# Designing a minibinder for a Bacillales NAD(P)-binding protein

The target is an NAD(P)-binding domain-containing protein from Bacillales.

Target sequence: MNRRALILGATGLVGKQVVNQLSQSKEYKEVHLLVRRPVDKSDSKQIIHKVKFDSLTENDIPAVDDVFICIGTTIKKAKTKEAFKKVDYEYPIKVARIAREKGASRLLVISAIGADSESRVFYSRVKGEMEEAVKKVGYPHVDIFRPSLLLGNREEFRFGEKVGEHAVKVMKPLLLGPLRKYRGIEDVVVARAMVKQASENRSTGTVILQSNEIEKAGREE

Starting binder sequence: MMEEIKQIVEAAKAEDDEKAKAVLRPVVERLIAEVKEEEPGATNEELAMLVAMDFQSLLEEFEEENGEELTSEVRARIRNNFFDVLEELLNQ

Predicted starting complex, target first:
Amino acid sequence: MNRRALILGATGLVGKQVVNQLSQSKEYKEVHLLVRRPVDKSDSKQIIHKVKFDSLTENDIPAVDDVFICIGTTIKKAKTKEAFKKVDYEYPIKVARIAREKGASRLLVISAIGADSESRVFYSRVKGEMEEAVKKVGYPHVDIFRPSLLLGNREEFRFGEKVGEHAVKVMKPLLLGPLRKYRGIEDVVVARAMVKQASENRSTGTVILQSNEIEKAGREE
Amino acid sequence: MMEEIKQIVEAAKAEDDEKAKAVLRPVVERLIAEVKEEEPGATNEELAMLVAMDFQSLLEEFEEENGEELTSEVRARIRNNFFDVLEELLNQ
């Protein structure tokens, strides 16, 4: 009874970590990656699906149990508000719907702090509208993750007194002042929280995790 | 804007926080202005979030263009200097 997962955004910060953790999990036999460009497998469980998201069809999406939506961009990176909505709204909804029609029962979605469909801030409104739309797709289990700023984890982690000493000096400004709620959350912590939520036995419904709840879930093994 | 990002990275590697913040200030001012233009009703908290996301994107672009991945130490130092500057500018 091993599960099958589908990941949208598999090459992004959180998505890479989700793919890695699902590949290591005894609960998953298949880890399906939806990608725009070819990528190399790093585990035998991984199955690569190269797709054109603007023309996505039912045949592009495999039958899976759990859907992880880890895609996201900024307006600056997307260059236009229209392109931003494709990535952060249209593609998530399209993938979620097709996967649901093929029997997926769990949807796990990265949103953002401040997501609110009634917000006057365009970024926050689009995230909130995406949240509302995915809730209407009809998954029995929906988990929505609203992280604060994602920290990149692109360098090697090194153990040692040197790293520990710098971590203390670096963390003090992030922990103080009026902007402390935007201190950031590591991509690996978000991914761990998502994978943990996917394995929870719970009643049907939607759960929304704020950044502090994501940190608590993702830091506990 | 990549030349300024390069200077910020070089200053962070040299552990020169004063130099890094001096270069960061006009960069952060420009990002604030750009976000205010696109999201004129944003609160300071919303501005901080959006500006920080845009700055992170610039660092990622720098890494891609130069084929260099910043260490966690350098990245964390840049983030601290960035937030110090951002807080100063938003509290004016």

All structures and binding changes here are computational predictions, not experimental observations.

## The binder's loops and helix 4

What happens when E39R, L70Y, R75H and L86K are made together? Binder Glu39 hydrogen-bonds to the backbone of target Phe122 and Tyr123, binder Leu86 rests on target Leu179, and the other two have no lasting contact. The calculation strongly disfavors this variant and cannot place it reliably. Arginine probably cannot replace the glutamate's hydrogen bonds, though any of the four mutations could contribute.

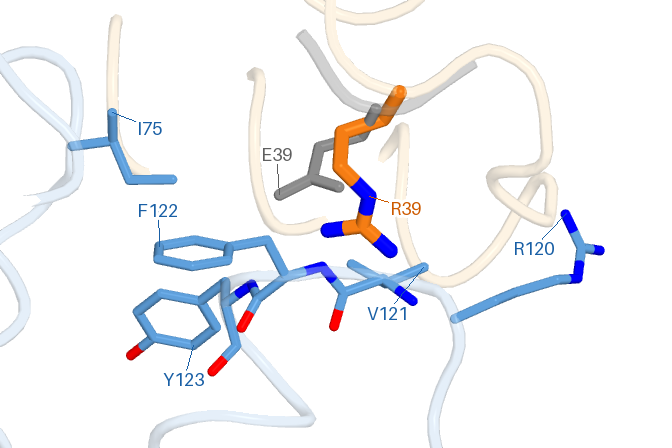
E39R overlaid on the earlier pose near target Phe122 and Tyr123, with the old side chain gray, the new one orange and target residues blue. Each close-up shows one of several predicted models, with close polar atoms joined by dashes; the discussion ignores those that don't recur across predictions.

How does the starting design take D54R, E68I and S72K? Binder Asp54 lies against target Lys76, binder Ser72 meets target Glu155, and binder Glu68 has no steady partner. The variant is inferior by the score, and its position is uncertain. An arginine beside the target's lysine may bring charge repulsion.

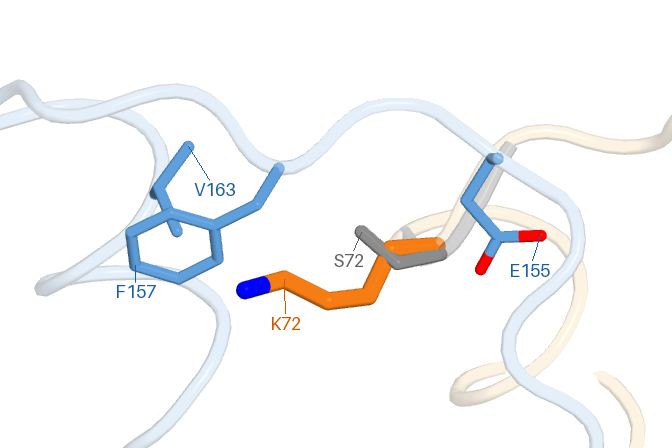
S72K overlaid on the earlier pose, with target Glu155, Phe157 and Val163.

What about S72L alone, replacing the serine beside target Glu155? The score is essentially unchanged, so the serine stays. The leucine reaches target Phe157, apparently trading one peripheral contact for another.

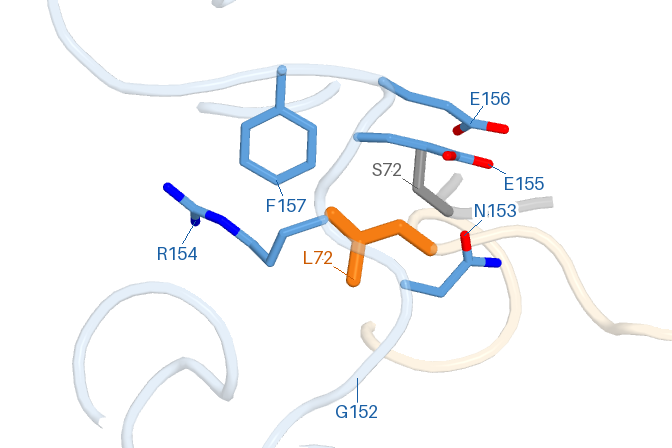
S72L with target Glu155 and Phe157.

Does E69R matter, reversing the charge of a binder loop residue that touches target Arg154? The calculation is about indifferent, and the starting design is kept. The arginine hydrogen-bonds to the backbone of target Gly152, which suggests that this edge accommodates either charge.

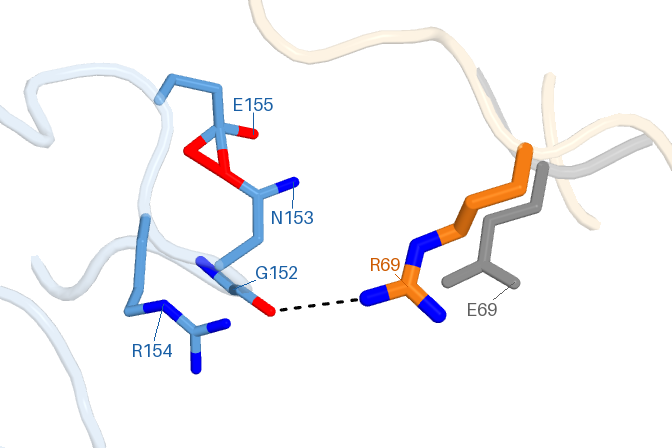
E69R with target Gly152 and Arg154.

## Helix 3 and its neighbors

What does E45F do, given that binder Glu45 forms a salt bridge with target Lys181 and a backbone hydrogen bond to target Tyr182? It is disfavored by the calculation. The ring settles against target Ile113 and Tyr182, but the binder shifts, and its Met49 and Met53 lose contact with target Tyr182 and Leu149, respectively. The charge pair probably helps hold helix 3 in place.

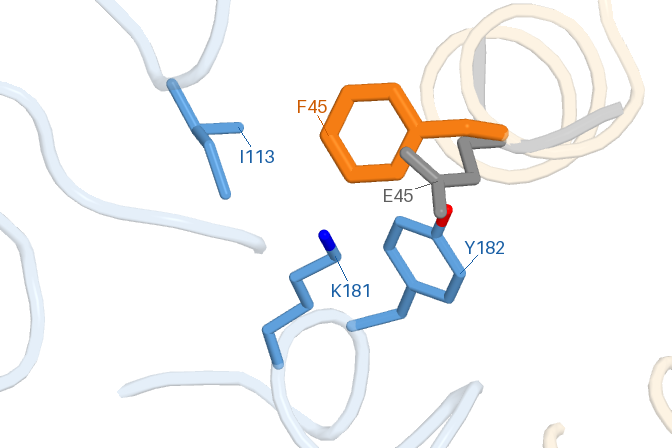
E45F with target Ile113, Lys181 and Tyr182.

How do E38F, M49Y and S72N fare? Binder Glu38 makes a backbone hydrogen bond to target Lys81, binder Met49 lies on target Tyr123 and Tyr182, and binder Ser72 adjoins target Glu155. This variant is superior by the score and becomes the best design so far.

Binder Phe38 keeps the backbone bond and nestles among target Ile75, Thr80, Lys81 and Phe122. Binder Tyr49 adds target Ile113 and Leu149 to the methionine's partners, while binder Asn72 only grazes the surface. Target Ile75 also gains contacts with binder Val35, Leu50 and Asp54. The two rings plausibly bury more nonpolar surface, but their separate contributions are unknown.

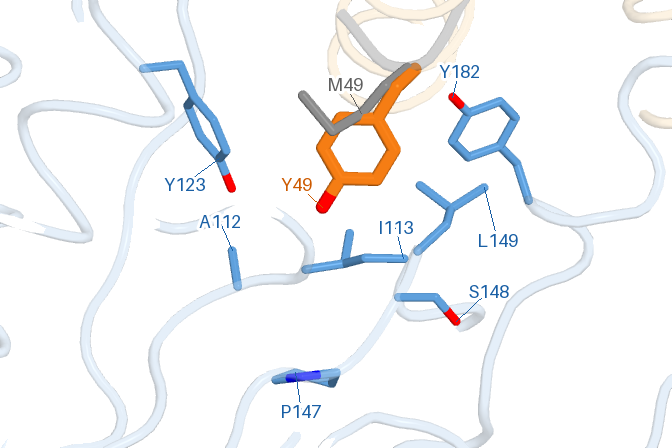
M49Y with target Ile113, Tyr123, Leu149 and Tyr182.

Where binder Leu58 leans on target Lys76, what follows from L58N? The calculation disfavors it. Asparagine still touches the lysine, but binder Asp54 no longer packs against target Ile75. Leucine is likely the better cover for the hydrocarbon stem of the lysine.

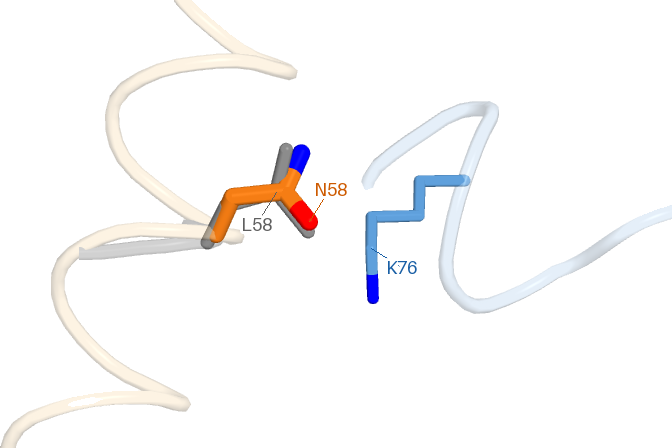
L58N with target Lys76.

What comes of E15D, T43W, E46D and E60H? Binder Glu46 pairs with target Arg120 and touches Val121, and binder Thr43 brushes the same arginine. Binder Glu60 sits on target Leu13, while binder Glu15 makes no regular contact. The result is inferior by the score. The binder's Asp46 keeps target Val121 but loses the salt bridge, its His60 stays on target Leu13, and its Trp43 and Asp15 find no partner. The shorter acid's reach is a likely cause.

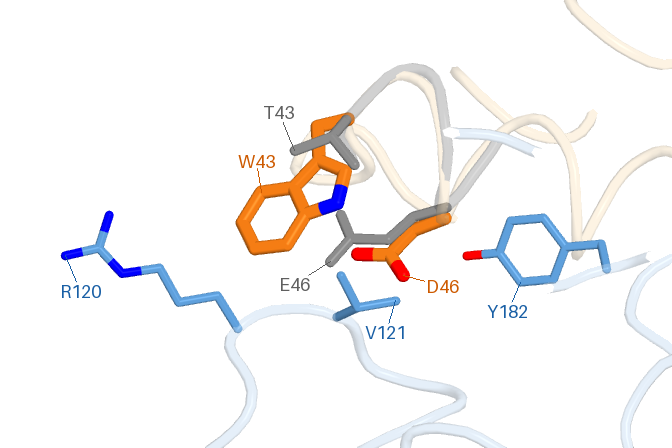
E46D and T43W with target Arg120 and Val121.

How does the design respond to E39D, Y49Q, N72K and E73S? Binder Glu39 holds the target backbone at Phe122 and Tyr123, binder Tyr49 fills its nonpolar patch, and binder Asn72 and Glu73 only skim the target. The score comes out about level, and none of these is kept.

In a shifted pose, binder Asp39 preserves the backbone bonds. Binder Gln49 gives up target Ile113 and Tyr182 but hydrogen-bonds to Tyr123, binder Lys72 pairs with target Glu155, and binder Ser73 has no steady contact. The new polar bonds may offset the losses, which include the salt bridge to target Arg120.

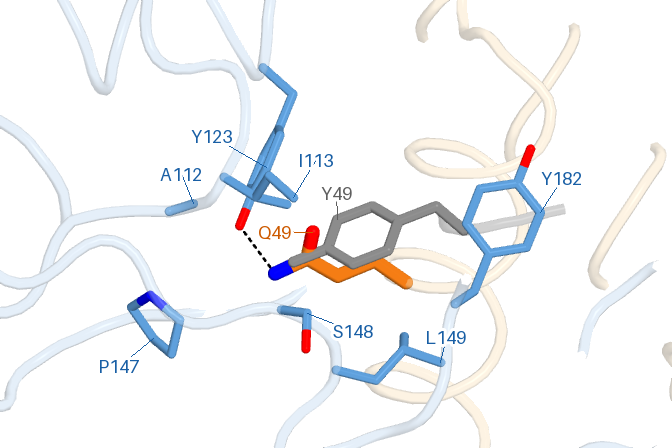
Y49Q with target Ile113, Tyr123, Leu149 and Tyr182.

## The Glu39 loop and the middle of helix 3

What is the effect of E39K alone, at the binder residue bonded to target Phe122 and Tyr123? It is heavily disfavored by the calculation, with no dependable binding pose. Glutamate and aspartate can both accept hydrogen bonds from backbone NH groups, whereas lysine and arginine cannot. That difference would fit every substitution made here so far.

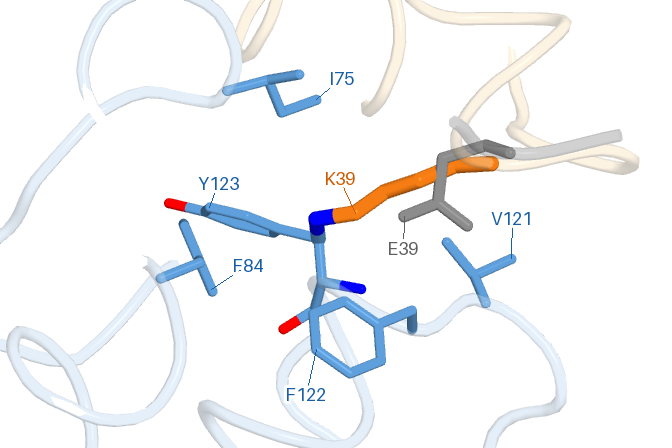
E39K with target Val121, Phe122 and Tyr123.

What do E15R, D54T and F83L bring? Binder Asp54 hydrogen-bonds to the backbone of target Ile75 and Lys76, binder Phe83 covers target Leu174, and binder Glu15 has no steady partner. By the score, the variant is inferior. The pose moves: binder Thr54 touches target Lys76 without the backbone bonds, binder Leu83 switches to target Leu179, and binder Arg15 stays unengaged. Losing either the acid's bonds or the ring's bulk could be responsible.

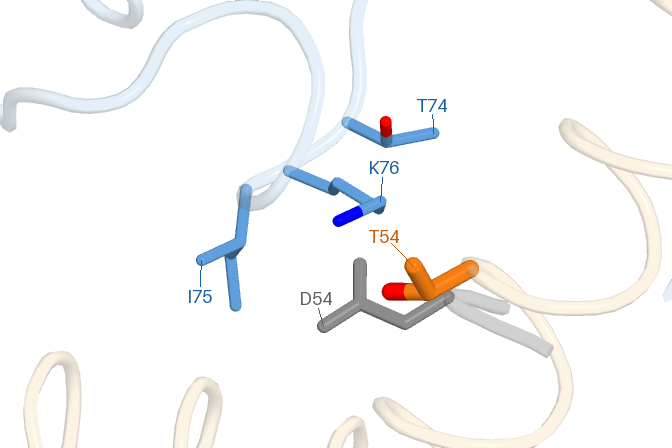
D54T with target Thr74, Ile75 and Lys76.

How do E39D, L50D, M53Q and Q56Y work together? Besides the backbone bonds of Glu39, the binder has Leu50 on target Ile75 and Tyr123, Met53 on target Thr74 and Tyr123, and Gln56 just reaching target Leu150. The calculation disfavors the combination.

Binder Gln53 hydrogen-bonds to target Tyr123, and binder Tyr56 meets target Leu149 and Leu151. However, the binder's Asp39 and Asp50 lose their links to that tyrosine, and its Val35 and Asp54 let go of target Ile75. Placing a charge in the nonpolar site of Leu50 is a plausible cost.

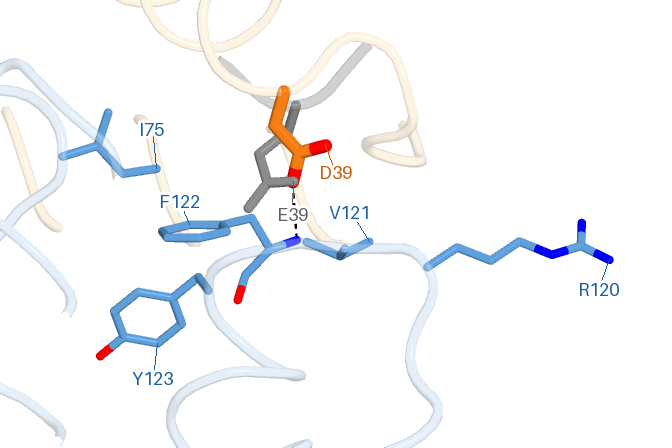
E39D with target Val121, Phe122 and Tyr123.

What about Q56E by itself, where the binder's glutamine scarcely reaches target Leu150? This mutation is favored by the calculation and joins the best design so far. The glutamate lies against target Leu151. Elsewhere, binder Glu63 and Glu69 engage target Arg154, and binder Arg79 bonds to the backbone of target Gly152, although binder Asp54 packs less against target Ile75. The benefit may be an indirect tightening along this target loop.

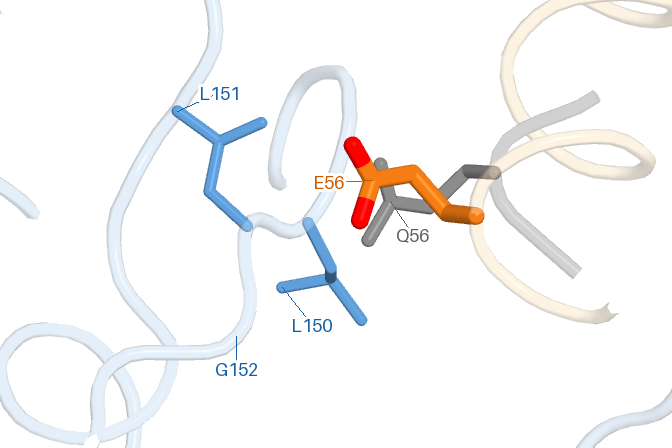
Q56E with target Leu150, Leu151 and Gly152.

What happens with M53K, now that binder Met53 lies on target Tyr123 and Leu149? The score barely moves, and methionine is retained. Lysine keeps both contacts and hydrogen-bonds to the tyrosine, while binder Asn72 loses a bond to target Asn153. The lysine's long stem probably stands in for methionine.

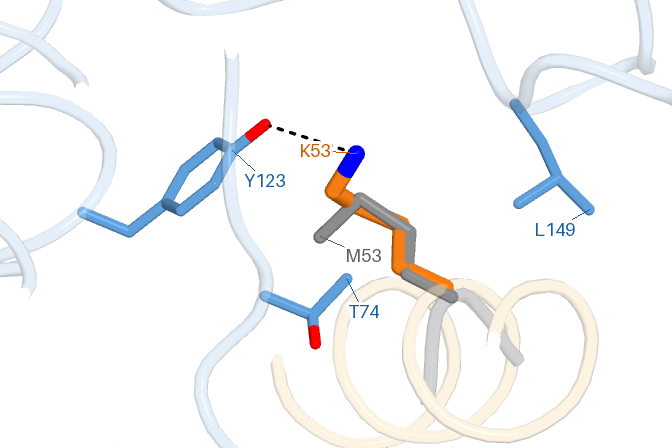
M53K with target Thr74, Tyr123 and Leu149.

## The nonpolar patches and the polar rim

What results from Y49E, D54R, E63L and E73P? Binder Tyr49 spans target Ile113, Tyr123, Leu149 and Tyr182, and binder Asp54 bonds to target Thr74, Ile75 and Lys76. Binder Glu63 pairs with target Arg154, while binder Glu73 has no lasting contact. The variant is far inferior by the score and has no reliable pose. A buried charge, a charge reversal, a lost salt bridge and a proline in a helix could each do harm.

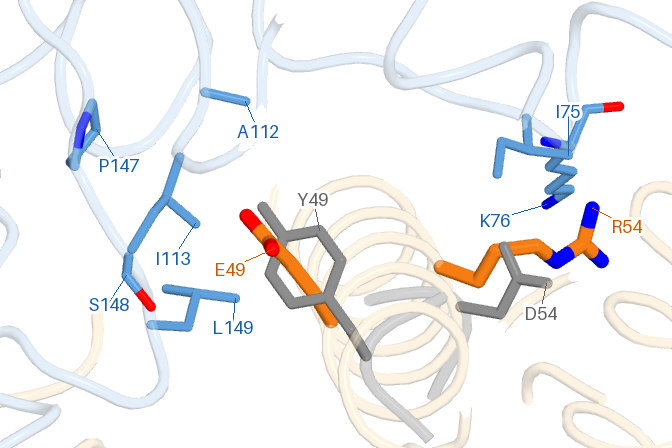
Y49E and D54R with target Ile75, Lys76, Ile113 and Leu149.

How about F38E, L50D and N72K? Binder Phe38 and Leu50 both press on target Ile75, with Phe122 and Tyr123 as respective further partners, and binder Asn72 hydrogen-bonds to target Asn153 and Arg154. The calculation strongly disfavors this set, leaving its placement unresolved. Since lysine at position 72 appeared earlier in a neutral variant, the two acids facing nonpolar surface are the likelier cause.

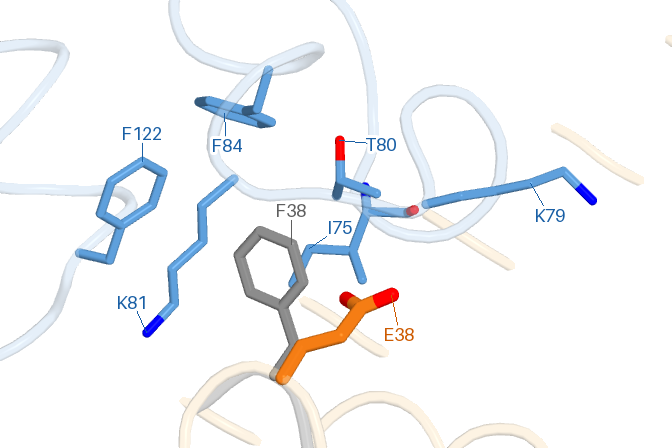
F38E overlaid on the earlier pose, with target Ile75, Lys81 and Phe122.

What do I5M, S57D, E69R and R75K change? Binder Ser57 grazes target Thr74 and Lys77, binder Glu69 touches target Arg154, and binder Arg75 sits near that same positive charge. Binder Ile5 has no regular contact. The variant is superior by the score, so all four mutations enter the best design so far.

Binder Asp57 hydrogen-bonds to target Thr74 and forms a salt bridge with Lys77. Binder Lys75 bonds to the backbone of target Gly152, binder Arg69 stays against target Arg154, and binder Met5 remains unengaged. The new bonds may outweigh the salt bridges lost from binder Glu34 and Glu63, though no single mutation can be credited.

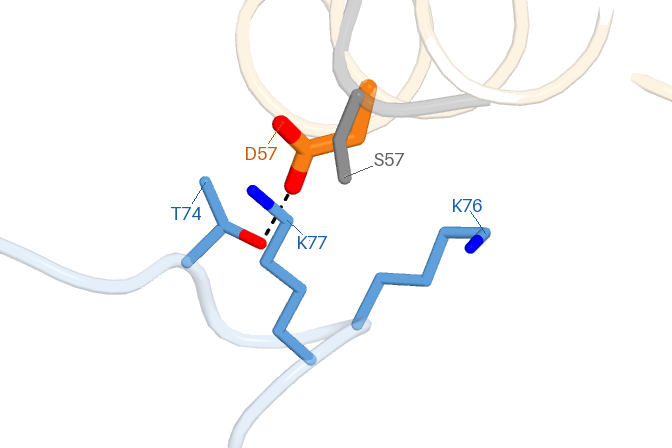
S57D with target Thr74, Lys76 and Lys77.

What is the outcome of E45F, L50Y, L70R and N80Y? Binder Glu45 pairs with target Lys181, and binder Leu50 contacts target Ile75 and Tyr123. Binder Asn80 bonds to the backbone of target Val170 and Lys172, while binder Leu70 brushes target Arg154. This variant is greatly disfavored by the calculation and is dropped.

The binder shifts, its Phe45 moving to target Met171 and its Tyr50 adding target Val121. Its Arg70 and Tyr80 find no steady partner, and helix 3 loses contacts with target Leu149, Leu179 and Tyr182. The rings probably cannot replace polar anchors, echoing the result for E45F alone.

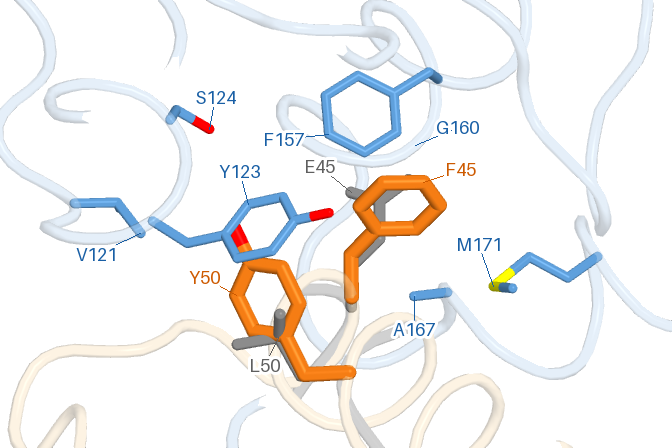
E45F and L50Y, with the old binder overlaid on the new pose, near target Val121, Tyr123 and Met171.

## What this target wants

The overall best design carries I5M, E38F, M49Y, Q56E, S57D, E69R, S72N and R75K. It is far superior to the start by the score, and its interface is predicted with confidence.

Final binder sequence: MMEEMKQIVEAAKAEDDEKAKAVLRPVVERLIAEVKEFEPGATNEELAYLVAMDFEDLLEEFEEENGERLTNEVKARIRNNFFDVLEELLNQ

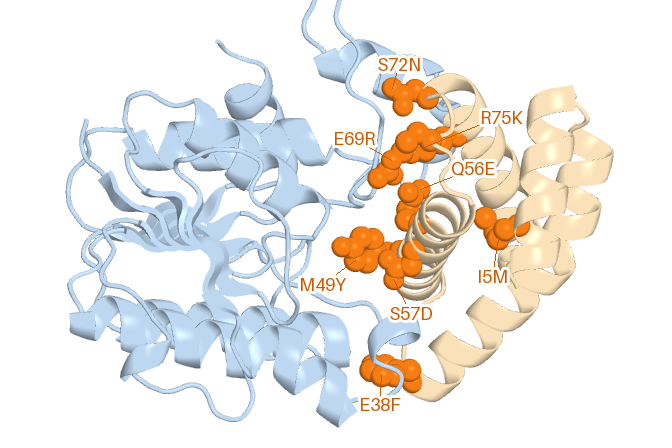
The final complex, with the target pale blue, the binder pale orange and side chains that differ from the start as orange spheres.

The predictions favor a nonpolar center, with binder Phe38, Tyr49 and Leu50 covering target Ile75, Ile113, Phe122, Tyr123 and Leu149, and binder Leu58 against target Lys76. Binder position 53 accepts methionine or lysine.

Around that center, they favor well-placed acids. Binder Glu39 and Asp54 bond to the target backbone, while binder Glu45, Glu46 and Asp57 pair with target Lys181, Arg120 and Lys77, respectively. Glutamate is preferred to glutamine at binder position 56, and binder Asn80 supplies further backbone bonds. Positions 69 and 72 on the binder's rim are more permissive.

The clearest things to avoid, according to the calculation, are a positive charge at binder position 39, phenylalanine at 45 and asparagine at 58. Combined mutations also argue, less directly, against arginine at 54 and against acids at 38, 49 or 50.